The binder, a nanobody, covers a mostly exposed strand edge on the target, along with the loop leading into it, a second loop near the start of the chain, and one face of a nearby helix. The target is a bacterial dinitrogenase iron-molybdenum cofactor biosynthesis protein, possibly one domain of it. Every structure and every verdict here is computed; no binding has been measured.

Target sequence: MKVCITARGEGLTAEVDPTFGRAAYFVFVDTETGTLESVANVPGAHGAGVQAAQTVAEKGATVVITGSVGPNAYQGLAAAGVEMYTGATGTVKEALDAFSTGRLTRSGGATGARHGGGGGRGIQ
Starting binder sequence: QVQLVESGGGLVQAGGSLRLSCAASGFTEDPYLMAWYRQAPGKEREWVAAIIISGGSTKYADSVKGRFTISRDNAKNTVYLQMNSLKPEDTAVYYCYVLYDSPYWGQGTQVTVSA

The two are predicted to dock like this:
């Protein structure tokens, strides 16, 4: 499977960027083949959370590993069928290791999830 | 510096077995993943099997599932590929691959399976 980790730079030694929508980079790792790709997060016409969700889905990731996911990003990732694991800290490699050993919390939409139209909170 | 030392390739008859080894060194911490790839003449390099070091999860390409087993030495960054029930289509150069801070490749070892 292809996983996306939000990062402050490229590669496995970069620090996790804790805010999904405004992360500096997306680091993609295929957990079967071990292939690695780092992609700079580029501002788009949509809000940061929505565009980040589009970028991740278009790259074929089925999992996101990050610190936190805002309501708009959550909705975008969920609509694309992308699983979310939150609470990641340290380096990208440390986050991957924690994911591999079941030490990250899978987001089920508990906190920060919103129902109905337009949220009153900030976008992410 | 990171070094990958492959061994165990050779010529074997169909139905036979081989065990490949890859000794990886030059790491101060465990790598994320170790894997085997192969490249047959005239074909693209293809993934064969992998092990995620943390937790020990293993994965296999469909073409080798049930015949090949990837494993790791408990004490060190040495990975093995046990290849059973070998077929002529398994003939390839087999490469060790390590994802540590970045990708690293071995030199490759030839496996030839004769009818």
């Amino acid at each position: 499977m292809k996983v996306c980790i939000t990062a402050r730079g490229e590669g496995l030694t970069a620090e996790v960027d804790p805010t999904f929508g405004r992360a500096a980079y997306f680091v993609f790792v295929d957990t079967e083949t071990g292939t690695l790709e780092s992609v700079a997060n580029v501002p788009g016409a949509h809000g940061a959370g929505v565009q980040a969700a589009q970028t991740v889905a278009e790259k074929g990731a089925t999992v996101v590993i990050t610190g936190s996911v805002g309501p708009n990003a959550y909705q975008g990732l969920a609509a694309a069928g992308v699983e979310m694991y939150t609470g990641a800290t340290g380096t990208v490699k440390e986050a991957l290791d924690a994911f591999s050993t079941g030490r990250l919390t899978r987001s089920g939409g508990a906190t920060g999830a919103r129902h109905g139209g337009g949220g009153g909170r900030g976008i992410q | 510096q990171v070094q990958l030392v492959e061994s165990g390739g050779g010529l074997v008859q169909a139905g036979g077995s081989l065990r490949l080894s890859c000794a990886a060194s030059g790491f101060t911490e465990d790598p994320y993943l170790m894997a085997w790839y192969r490249q047959a003449p005239g074909k693209e390099r293809e993934w064969v099997a992998a092990i995620i070091i943390s937790g020990g999860s293993t994965k296999y390409a469909d073409s080798v599932k049930g015949r090949f087993t990837i494993s790791r030495d408990n004490a060190k960054n040495t990975v093995y590929l046990q290849m059973n029930s070998l077929k002529p289509e398994d003939t390839a150069v087999y490469y060790c691959y390590v994802l540590y801070d970045s990708p690293y490749w071995g030199q490759g070892t030839q496996v030839t399976v004769s009818a």

Residues are counted straight along each chain as shown, not by an antibody numbering scheme.

In the starting model, three binder regions share the surface. From CDR1, Tyr32 lies against target Val29 and Leu96, Leu33 against target Thr33 and Gly34, and the backbone of Asp30 hydrogen-bonds to target Lys93. CDR2 places Ile52 on target Thr31, Ser54 on target Asp97 and Lys59 on target Glu32. CDR3 brings Tyr97 to target Gly34 and Leu99 to target Leu12, Gly34 and Leu36. Framework residues Tyr37 and Trp47 hydrogen-bond to the backbone of target Thr33 and Glu32.

### Variant 1: CDR1 and CDR2

The edit is Leu33→Arg + Ser54→Arg. Leu33 sits against target Thr33 and Gly34; Ser54 meets target Asp97.

Leu33→Arg + Ser54→Arg: predicted to be a much worse binder. The starting design stays the best so far. The model finds no reliable placement for either arginine. A long, charged side chain probably suits Leu33's snug site poorly, but the pair cannot be separated here.

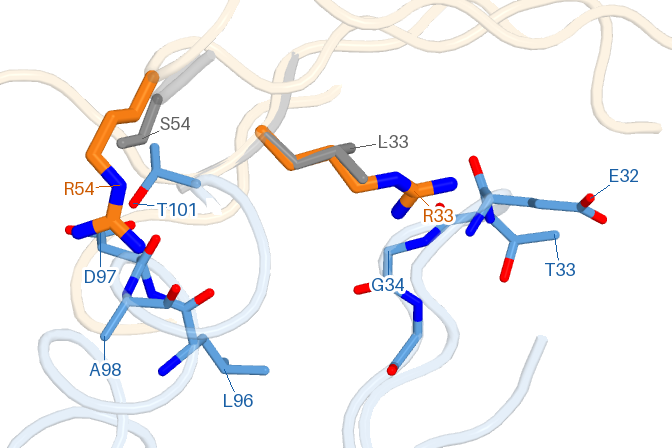
Leu33→Arg and Ser54→Arg on the earlier pose, near target Thr33, Gly34 and Asp97; old side chains gray, new ones orange, target residues blue. Dashes in these pictures mark polar contacts in a single prediction; the text goes by what most predictions agree on, which may be fewer bonds.

### Variant 2: the tip of CDR1

The edit is Pro31→Gln. Pro31 makes only glancing contact with target Lys93.

Once Pro31→Gln is made, the modelled interaction with the target is badly undermined, so the starting design is kept. Gln31 has no dependable pose. So slight a contact cannot explain so large a loss; perhaps the loop needs proline's stiffness.

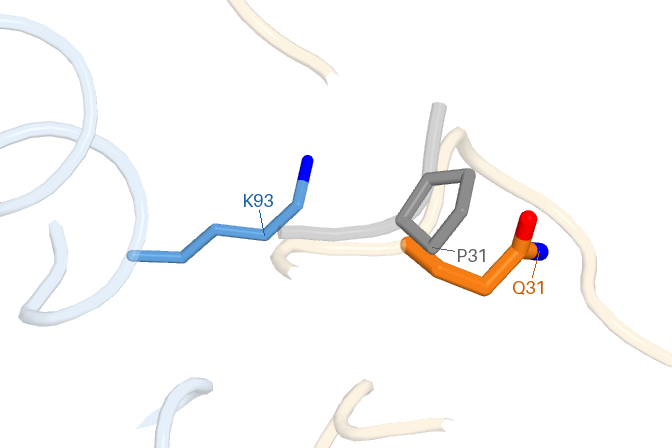
Pro31→Gln beside target Lys93.

### Variant 3: CDR1 and CDR3

The edit is Leu33→Val + Leu99→Gly. Leu33 touches target Thr33 and Gly34, while Leu99 covers target Leu12, Gly34 and Leu36.

The Leu33→Val + Leu99→Gly variant is likely to bind the target far less avidly than the best design so far, still the starting one. Neither new residue is placed with confidence. Both edits remove nonpolar bulk, glycine nearly all of it, which probably leaves the surface less well filled.

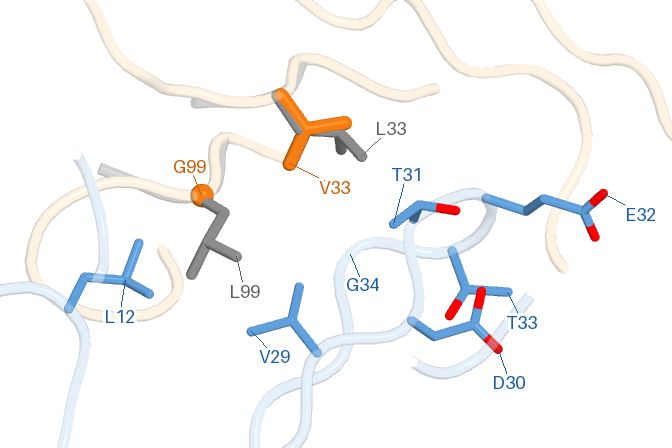
Leu33→Val and Leu99→Gly on the earlier pose, near target Leu12, Thr33 and Gly34.

### Variant 4: Tyr32 cut back

The edit is Tyr32→Gly. Tyr32 rests its ring on target Val29 and Leu96.

In the event of Tyr32→Gly, affinity for the target will probably decrease sharply. The starting design carries on. No trustworthy contact replaces the old ones, and the likely reason is simple: glycine has no side chain to cover those nonpolar residues.

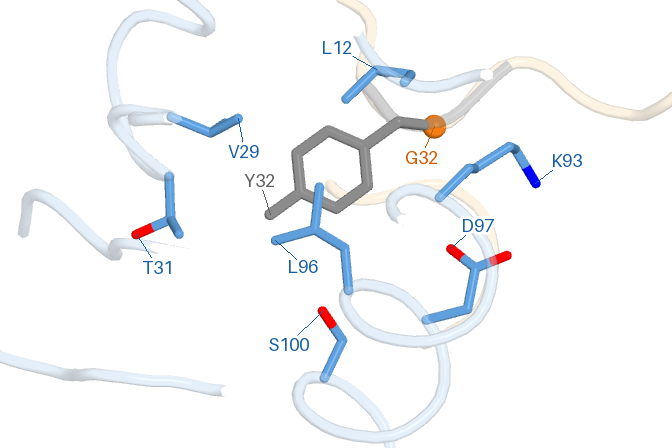
Tyr32→Gly on the earlier pose, near target Val29, Lys93 and Leu96.

### Variant 5: three positions across CDR1 and CDR2

The edit is Tyr32→Gln + Ala50→Asn + Lys59→Tyr. Tyr32 covers target Val29 and Leu96, Ala50 grazes target Glu32, and Lys59 lies along that same glutamate.

Substitution set Tyr32→Gln + Ala50→Asn + Lys59→Tyr; predicted standing against the best design so far: far below it. The starting design is retained. None of the three new residues settles into a credible pose. Losing the aromatic ring at 32 and the positive charge opposite target Glu32 could both hurt, but their shares are unknown.

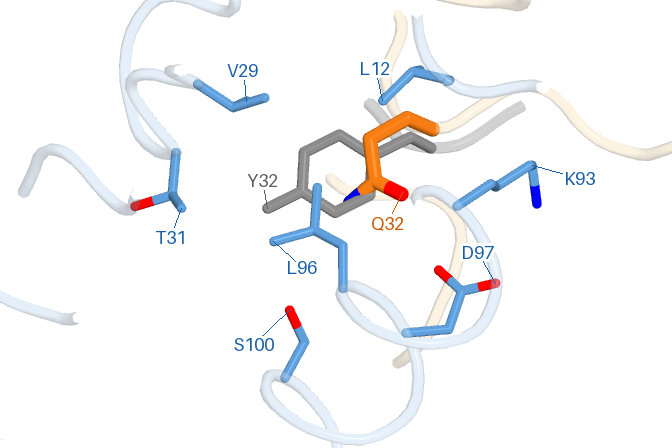
Tyr32→Gln, with target Val29, Lys93 and Leu96.

### Variant 6: a subtle change at Leu99

The edit is Leu99→Ile. Leu99 nestles among target Leu12, Gly34 and Leu36.

Probably, Leu99→Ile leaves the binder binding the target much less tightly. The starting design remains in place. Ile99 has no convincing pose. Since isoleucine is just as nonpolar and about the same size, side-chain shape may matter here, though the contacts cannot confirm it.

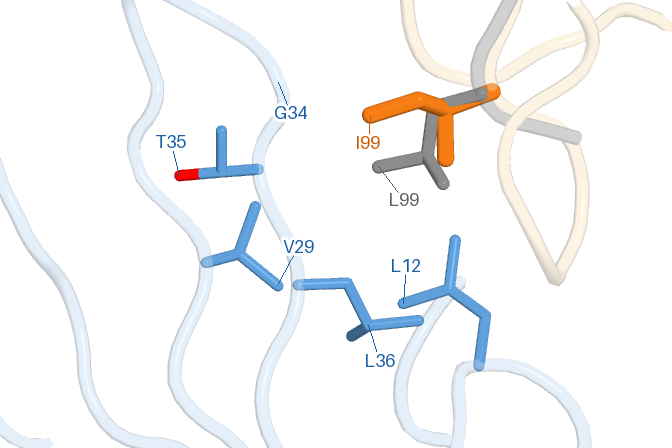
Leu99→Ile on the earlier pose, near target Leu12, Gly34 and Leu36.

### Variant 7: CDR2 and CDR3

The edit is Gly55→Glu + Leu99→Arg. Gly55 only brushes target Thr101; Leu99 covers target Leu12, Gly34 and Leu36.

Gly55→Glu + Leu99→Arg: predicted to be a much worse binder. The starting design is still the one to edit. Neither residue is confidently positioned. Arginine's charge is probably unwelcome between two target leucines; what Glu55 contributes is unclear.

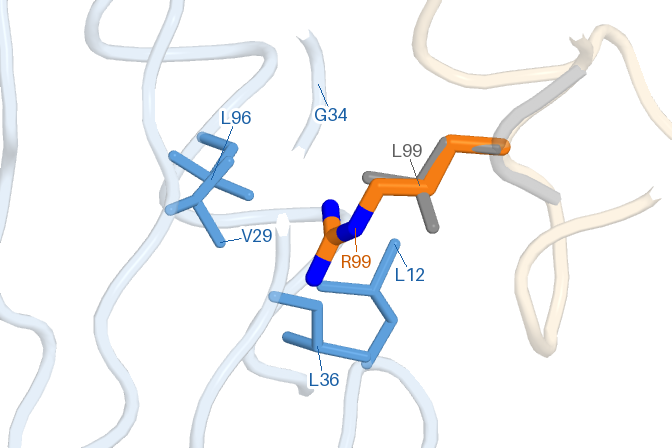
Leu99→Arg on the earlier pose, near target Leu12, Gly34 and Leu36.

### Variant 8: one edit in each CDR

The edit is Asp30→Glu + Gly55→Ala + Tyr97→Leu. Asp30 bonds to target Lys93 through its backbone, Gly55 grazes target Thr101, and Tyr97's side chain hydrogen-bonds to the backbone of target Gly34 while lying against it.

Once Asp30→Glu + Gly55→Ala + Tyr97→Leu is made, the modelled interaction with the target is severely undermined, and the starting design stands. The binder shifts to a different pose: Glu30 and Ala55 lose steady contact, and Leu97 just skims target Gln75 and Ala79. Leucine cannot supply tyrosine's hydrogen bond, a plausible factor, though three edits are entangled.

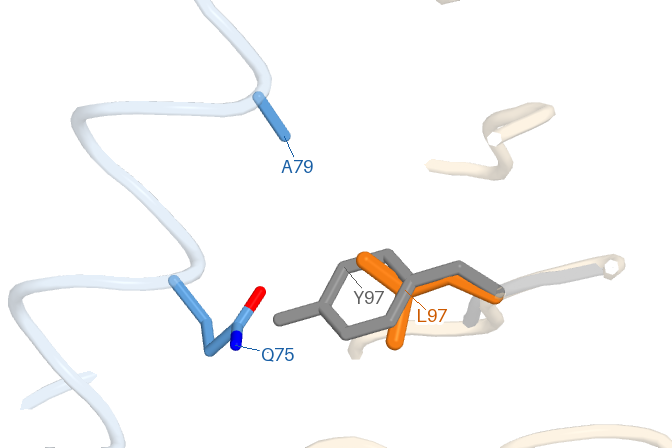
Tyr97→Leu, with the old binder laid onto the new pose, near target Gln75 and Ala79.

### Variant 9: Leu33 alone

The edit is Leu33→Arg. Leu33 presses against target Thr33 and Gly34.

The Leu33→Arg variant is likely to bind the target far less avidly than the best design so far, which is unchanged. Arg33 again lacks a reliable pose. This edit is therefore enough by itself to spoil the prediction, probably because a bulky charge replaces a compact nonpolar side chain; the first variant says little about Arg54.

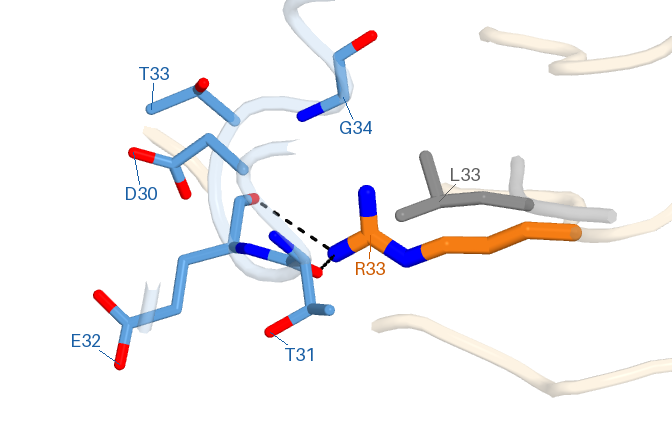
Leu33→Arg near target Glu32, Thr33 and Gly34.

### Variant 10: CDR2 and the middle of CDR3

The edit is Ile52→His + Tyr100→Met. Ile52 lies on target Thr31; Tyr100 scarcely reaches target Leu12.

In the event of Ile52→His + Tyr100→Met, affinity for the target will probably increase. This variant becomes the best design so far. His52's side chain hydrogen-bonds to the backbone of target Thr31, while Met100 still only grazes target Leu12. Elsewhere, Tyr32 reaches target Leu12, Asp101 forms a backbone-to-backbone hydrogen bond with it, and Pro103 meets target Leu36; Asp30's bond to target Lys93 and Tyr32's contact with target Val29 disappear. The polar histidine probably helps, but the edits were not tested apart.

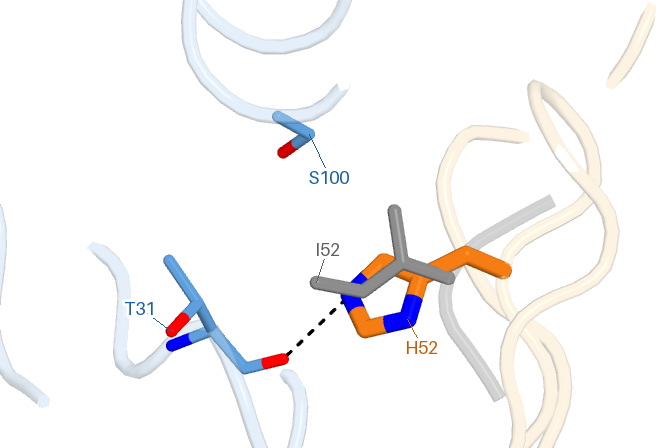
Ile52→His near target Thr31 and Ser100.

### Variant 11: CDR1 with two CDR3 positions

The edit is Leu33→His + Leu99→Asn + Asp101→Leu. Leu33 touches target Thr33 and Gly34, Leu99 covers target Leu12, Gly34 and Leu36, and Asp101 bonds to target Leu12 through its backbone and lies against target Thr13.

Substitution set Leu33→His + Leu99→Asn + Asp101→Leu; predicted standing against the best design so far: far below it. The His52/Met100 design is kept. All three replacements lack a confident pose. Polar side chains at 33 and 99 probably fit the nonpolar contacts poorly; Leu101's effect cannot be isolated.

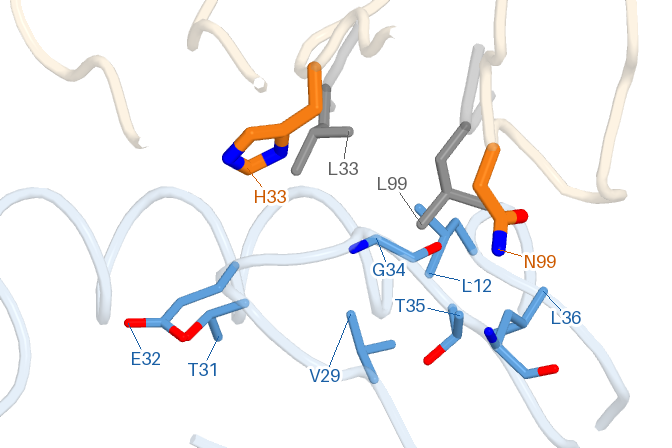
Leu33→His and Leu99→Asn on the earlier pose, near target Leu12, Gly34 and Leu36.

### Variant 12: Ser54 alone

The edit is Ser54→Val. Ser54 sits against target Asp97 on the helix.

Probably, Ser54→Val leaves the binder binding the target more tightly. Val54 joins the best design so far. It still lies against target Asp97, and Leu33 gives up its contact with target Thr33. The listed contacts do not account for the gain; valine's greater nonpolar bulk may help.

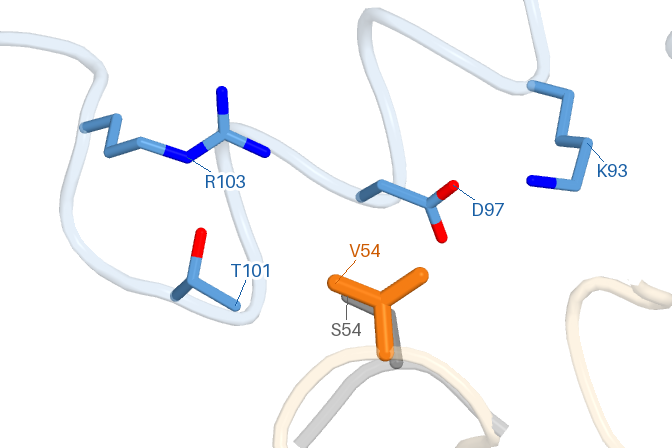
Ser54→Val near target Asp97 and Thr101.

### Variant 13: CDR2 and two CDR3 positions

The edit is Gly55→Asn + Met100→Trp + Ser102→Arg. All three old residues make marginal contacts: Gly55 with target Thr101, Met100 with target Leu12, and Ser102 with target Leu36.

Gly55→Asn + Met100→Trp + Ser102→Arg: predicted to be a better binder. It becomes the best design so far. Asn55's side chain hydrogen-bonds to the backbone of target Ser100. Trp100 brushes target Leu12 and Lys93, and Arg102 still barely meets target Leu36. His52 now also rests on target Thr31, and Val54 on target Thr101. Asn55's new polar contact is the clearest candidate reason, not a proven one.

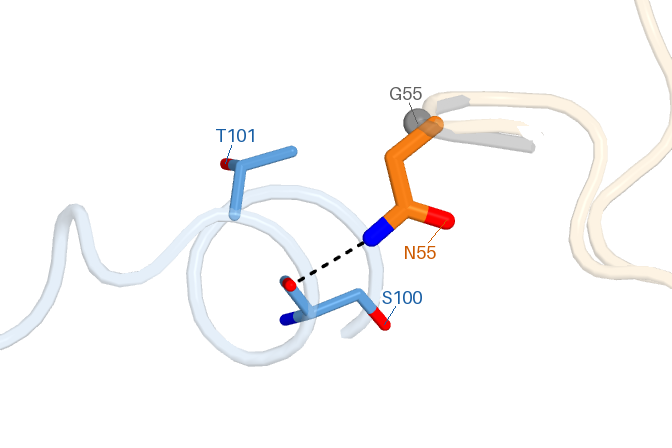
Gly55→Asn near target Ser100 and Thr101.

### Variant 14: Tyr32 without its hydroxyl

The edit is Tyr32→Phe. In the current best, Tyr32 touches target Leu12, Lys93 and Leu96.

Once Tyr32→Phe is made, the modelled interaction with the target is undermined, and the Asn55/Trp100/Arg102 design is kept. Phe32 holds on to target Leu96 but loses Leu12 and Lys93. The ring survives, so the missing polar hydroxyl probably matters.

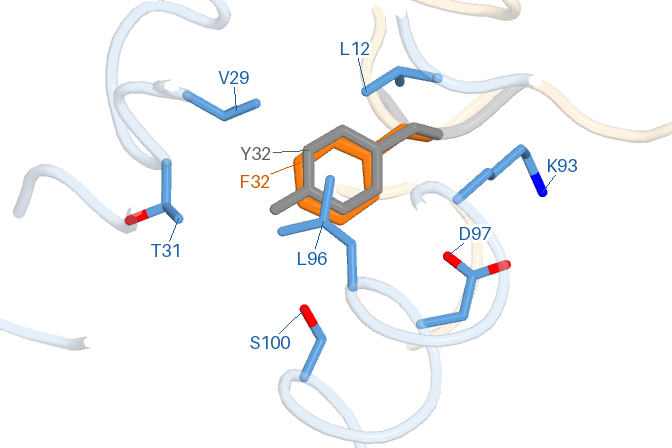
Tyr32→Phe near target Leu12, Lys93 and Leu96.

### Variant 15: CDR2 and two CDR3 anchors

The edit is Val54→Met + Tyr97→Pro + Leu99→Gly. Val54 meets target Asp97 and Thr101, Tyr97 bonds to and covers target Gly34, and Leu99 covers target Leu12, Gly34 and Leu36.

The Val54→Met + Tyr97→Pro + Leu99→Gly variant is likely to bind the target far less avidly than the best design so far, which does not change. No new residue has a believable placement. Losing tyrosine's polar, aromatic side chain and leucine's bulk together probably hurts; Met54 cannot be judged.

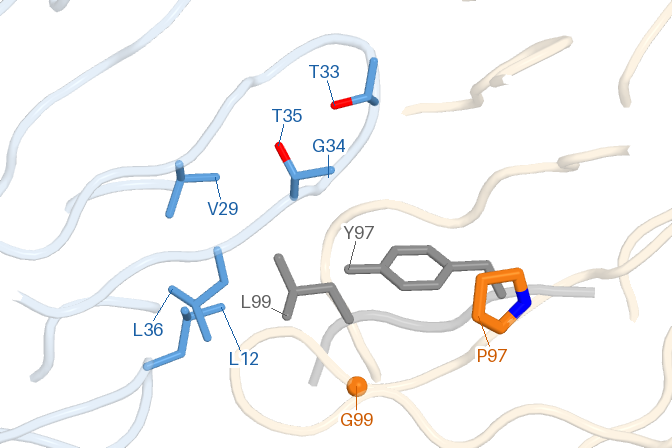
Tyr97→Pro and Leu99→Gly on the earlier pose, near target Leu12, Gly34 and Leu36.

### Variant 16: Tyr32 and Leu99 together

The edit is Tyr32→Gln + Leu99→Asp. Tyr32 touches target Leu12, Lys93 and Leu96; Leu99 covers target Leu12, Gly34 and Leu36.

In the event of Tyr32→Gln + Leu99→Asp, affinity for the target will probably decrease sharply. The best design so far is retained. Neither replacement is placed reliably. One edit removes an aromatic ring and the other puts a negative charge against nonpolar residues, a likely but unseparated double cost.

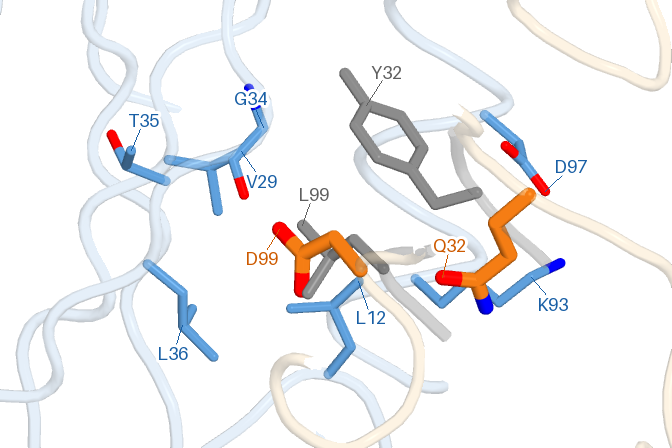
Tyr32→Gln and Leu99→Asp on the earlier pose, near target Leu12, Leu36 and Lys93.

### Variant 17: CDR1 and Asn55

The edit is Glu29→Gly + Tyr32→Phe + Asn55→Ser. Glu29 grazes target Lys93, Tyr32 touches target Leu12, Lys93 and Leu96, and Asn55's side chain bonds to the backbone of target Ser100.

Substitution set Glu29→Gly + Tyr32→Phe + Asn55→Ser; predicted standing against the best design so far: below it. The best design is unchanged. Gly29 has no steady contact, Phe32 keeps only target Leu96, and Ser55 lies against target Ser100 without the hydrogen bond. Val54 also loses target Thr101. Tyr32→Phe is already unfavorable alone, so the other two edits remain unjudged.

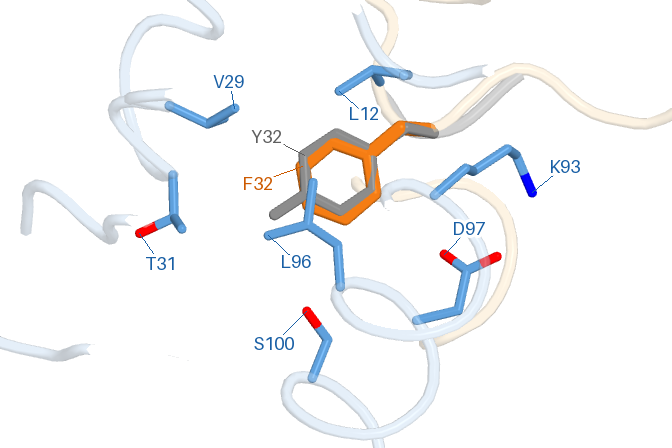
Tyr32→Phe near target Leu12, Lys93 and Leu96.

### What this target wants

The overall best is the design from variant 13. It carries Ile52→His, Ser54→Val, Gly55→Asn, Tyr100→Trp and Ser102→Arg relative to the start, and is predicted to be a far better binder.

Final binder sequence: QVQLVESGGGLVQAGGSLRLSCAASGFTEDPYLMAWYRQAPGKEREWVAAIHIVNGSTKYADSVKGRFTISRDNAKNTVYLQMNSLKPEDTAVYYCYVLWDRPYWGQGTQVTVSA

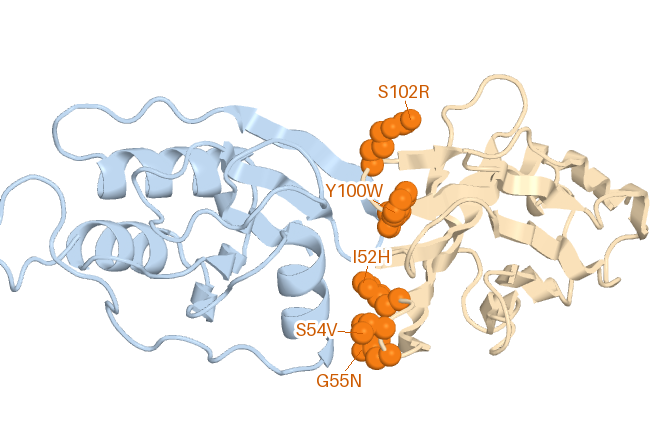
The whole final complex, target pale blue and binder pale orange, with side chains that differ from the start as orange spheres.

The predictions favor keeping leucine at binder positions 33 and 99, where compact nonpolar side chains meet the target's strand and its Leu12 loop. Arginine at 33 and even isoleucine at 99 are heavily penalized alone; the other replacements tried there fail in combinations. Position 32 favors tyrosine: glycine costs much, phenylalanine less, suggesting that both ring and hydroxyl count. Pro31 is also best left alone, though its contacts do not show why.

Tyr97, with its hydrogen bond to target Gly34, looks worth keeping, but it was only changed alongside other residues. In CDR2, the predictions favor valine at 54, facing the target's helix. Histidine at 52 and asparagine at 55 offer side-chain hydrogen bonds to the target's backbone, though both arrived with other edits, as did Trp100 and Arg102. Tyr37 and Trp47 bond to the loop backbone throughout the accepted designs and were never tested. Above all, avoid charge at 33, and be wary of it at 99. Whether any of these designs truly binds remains unknown.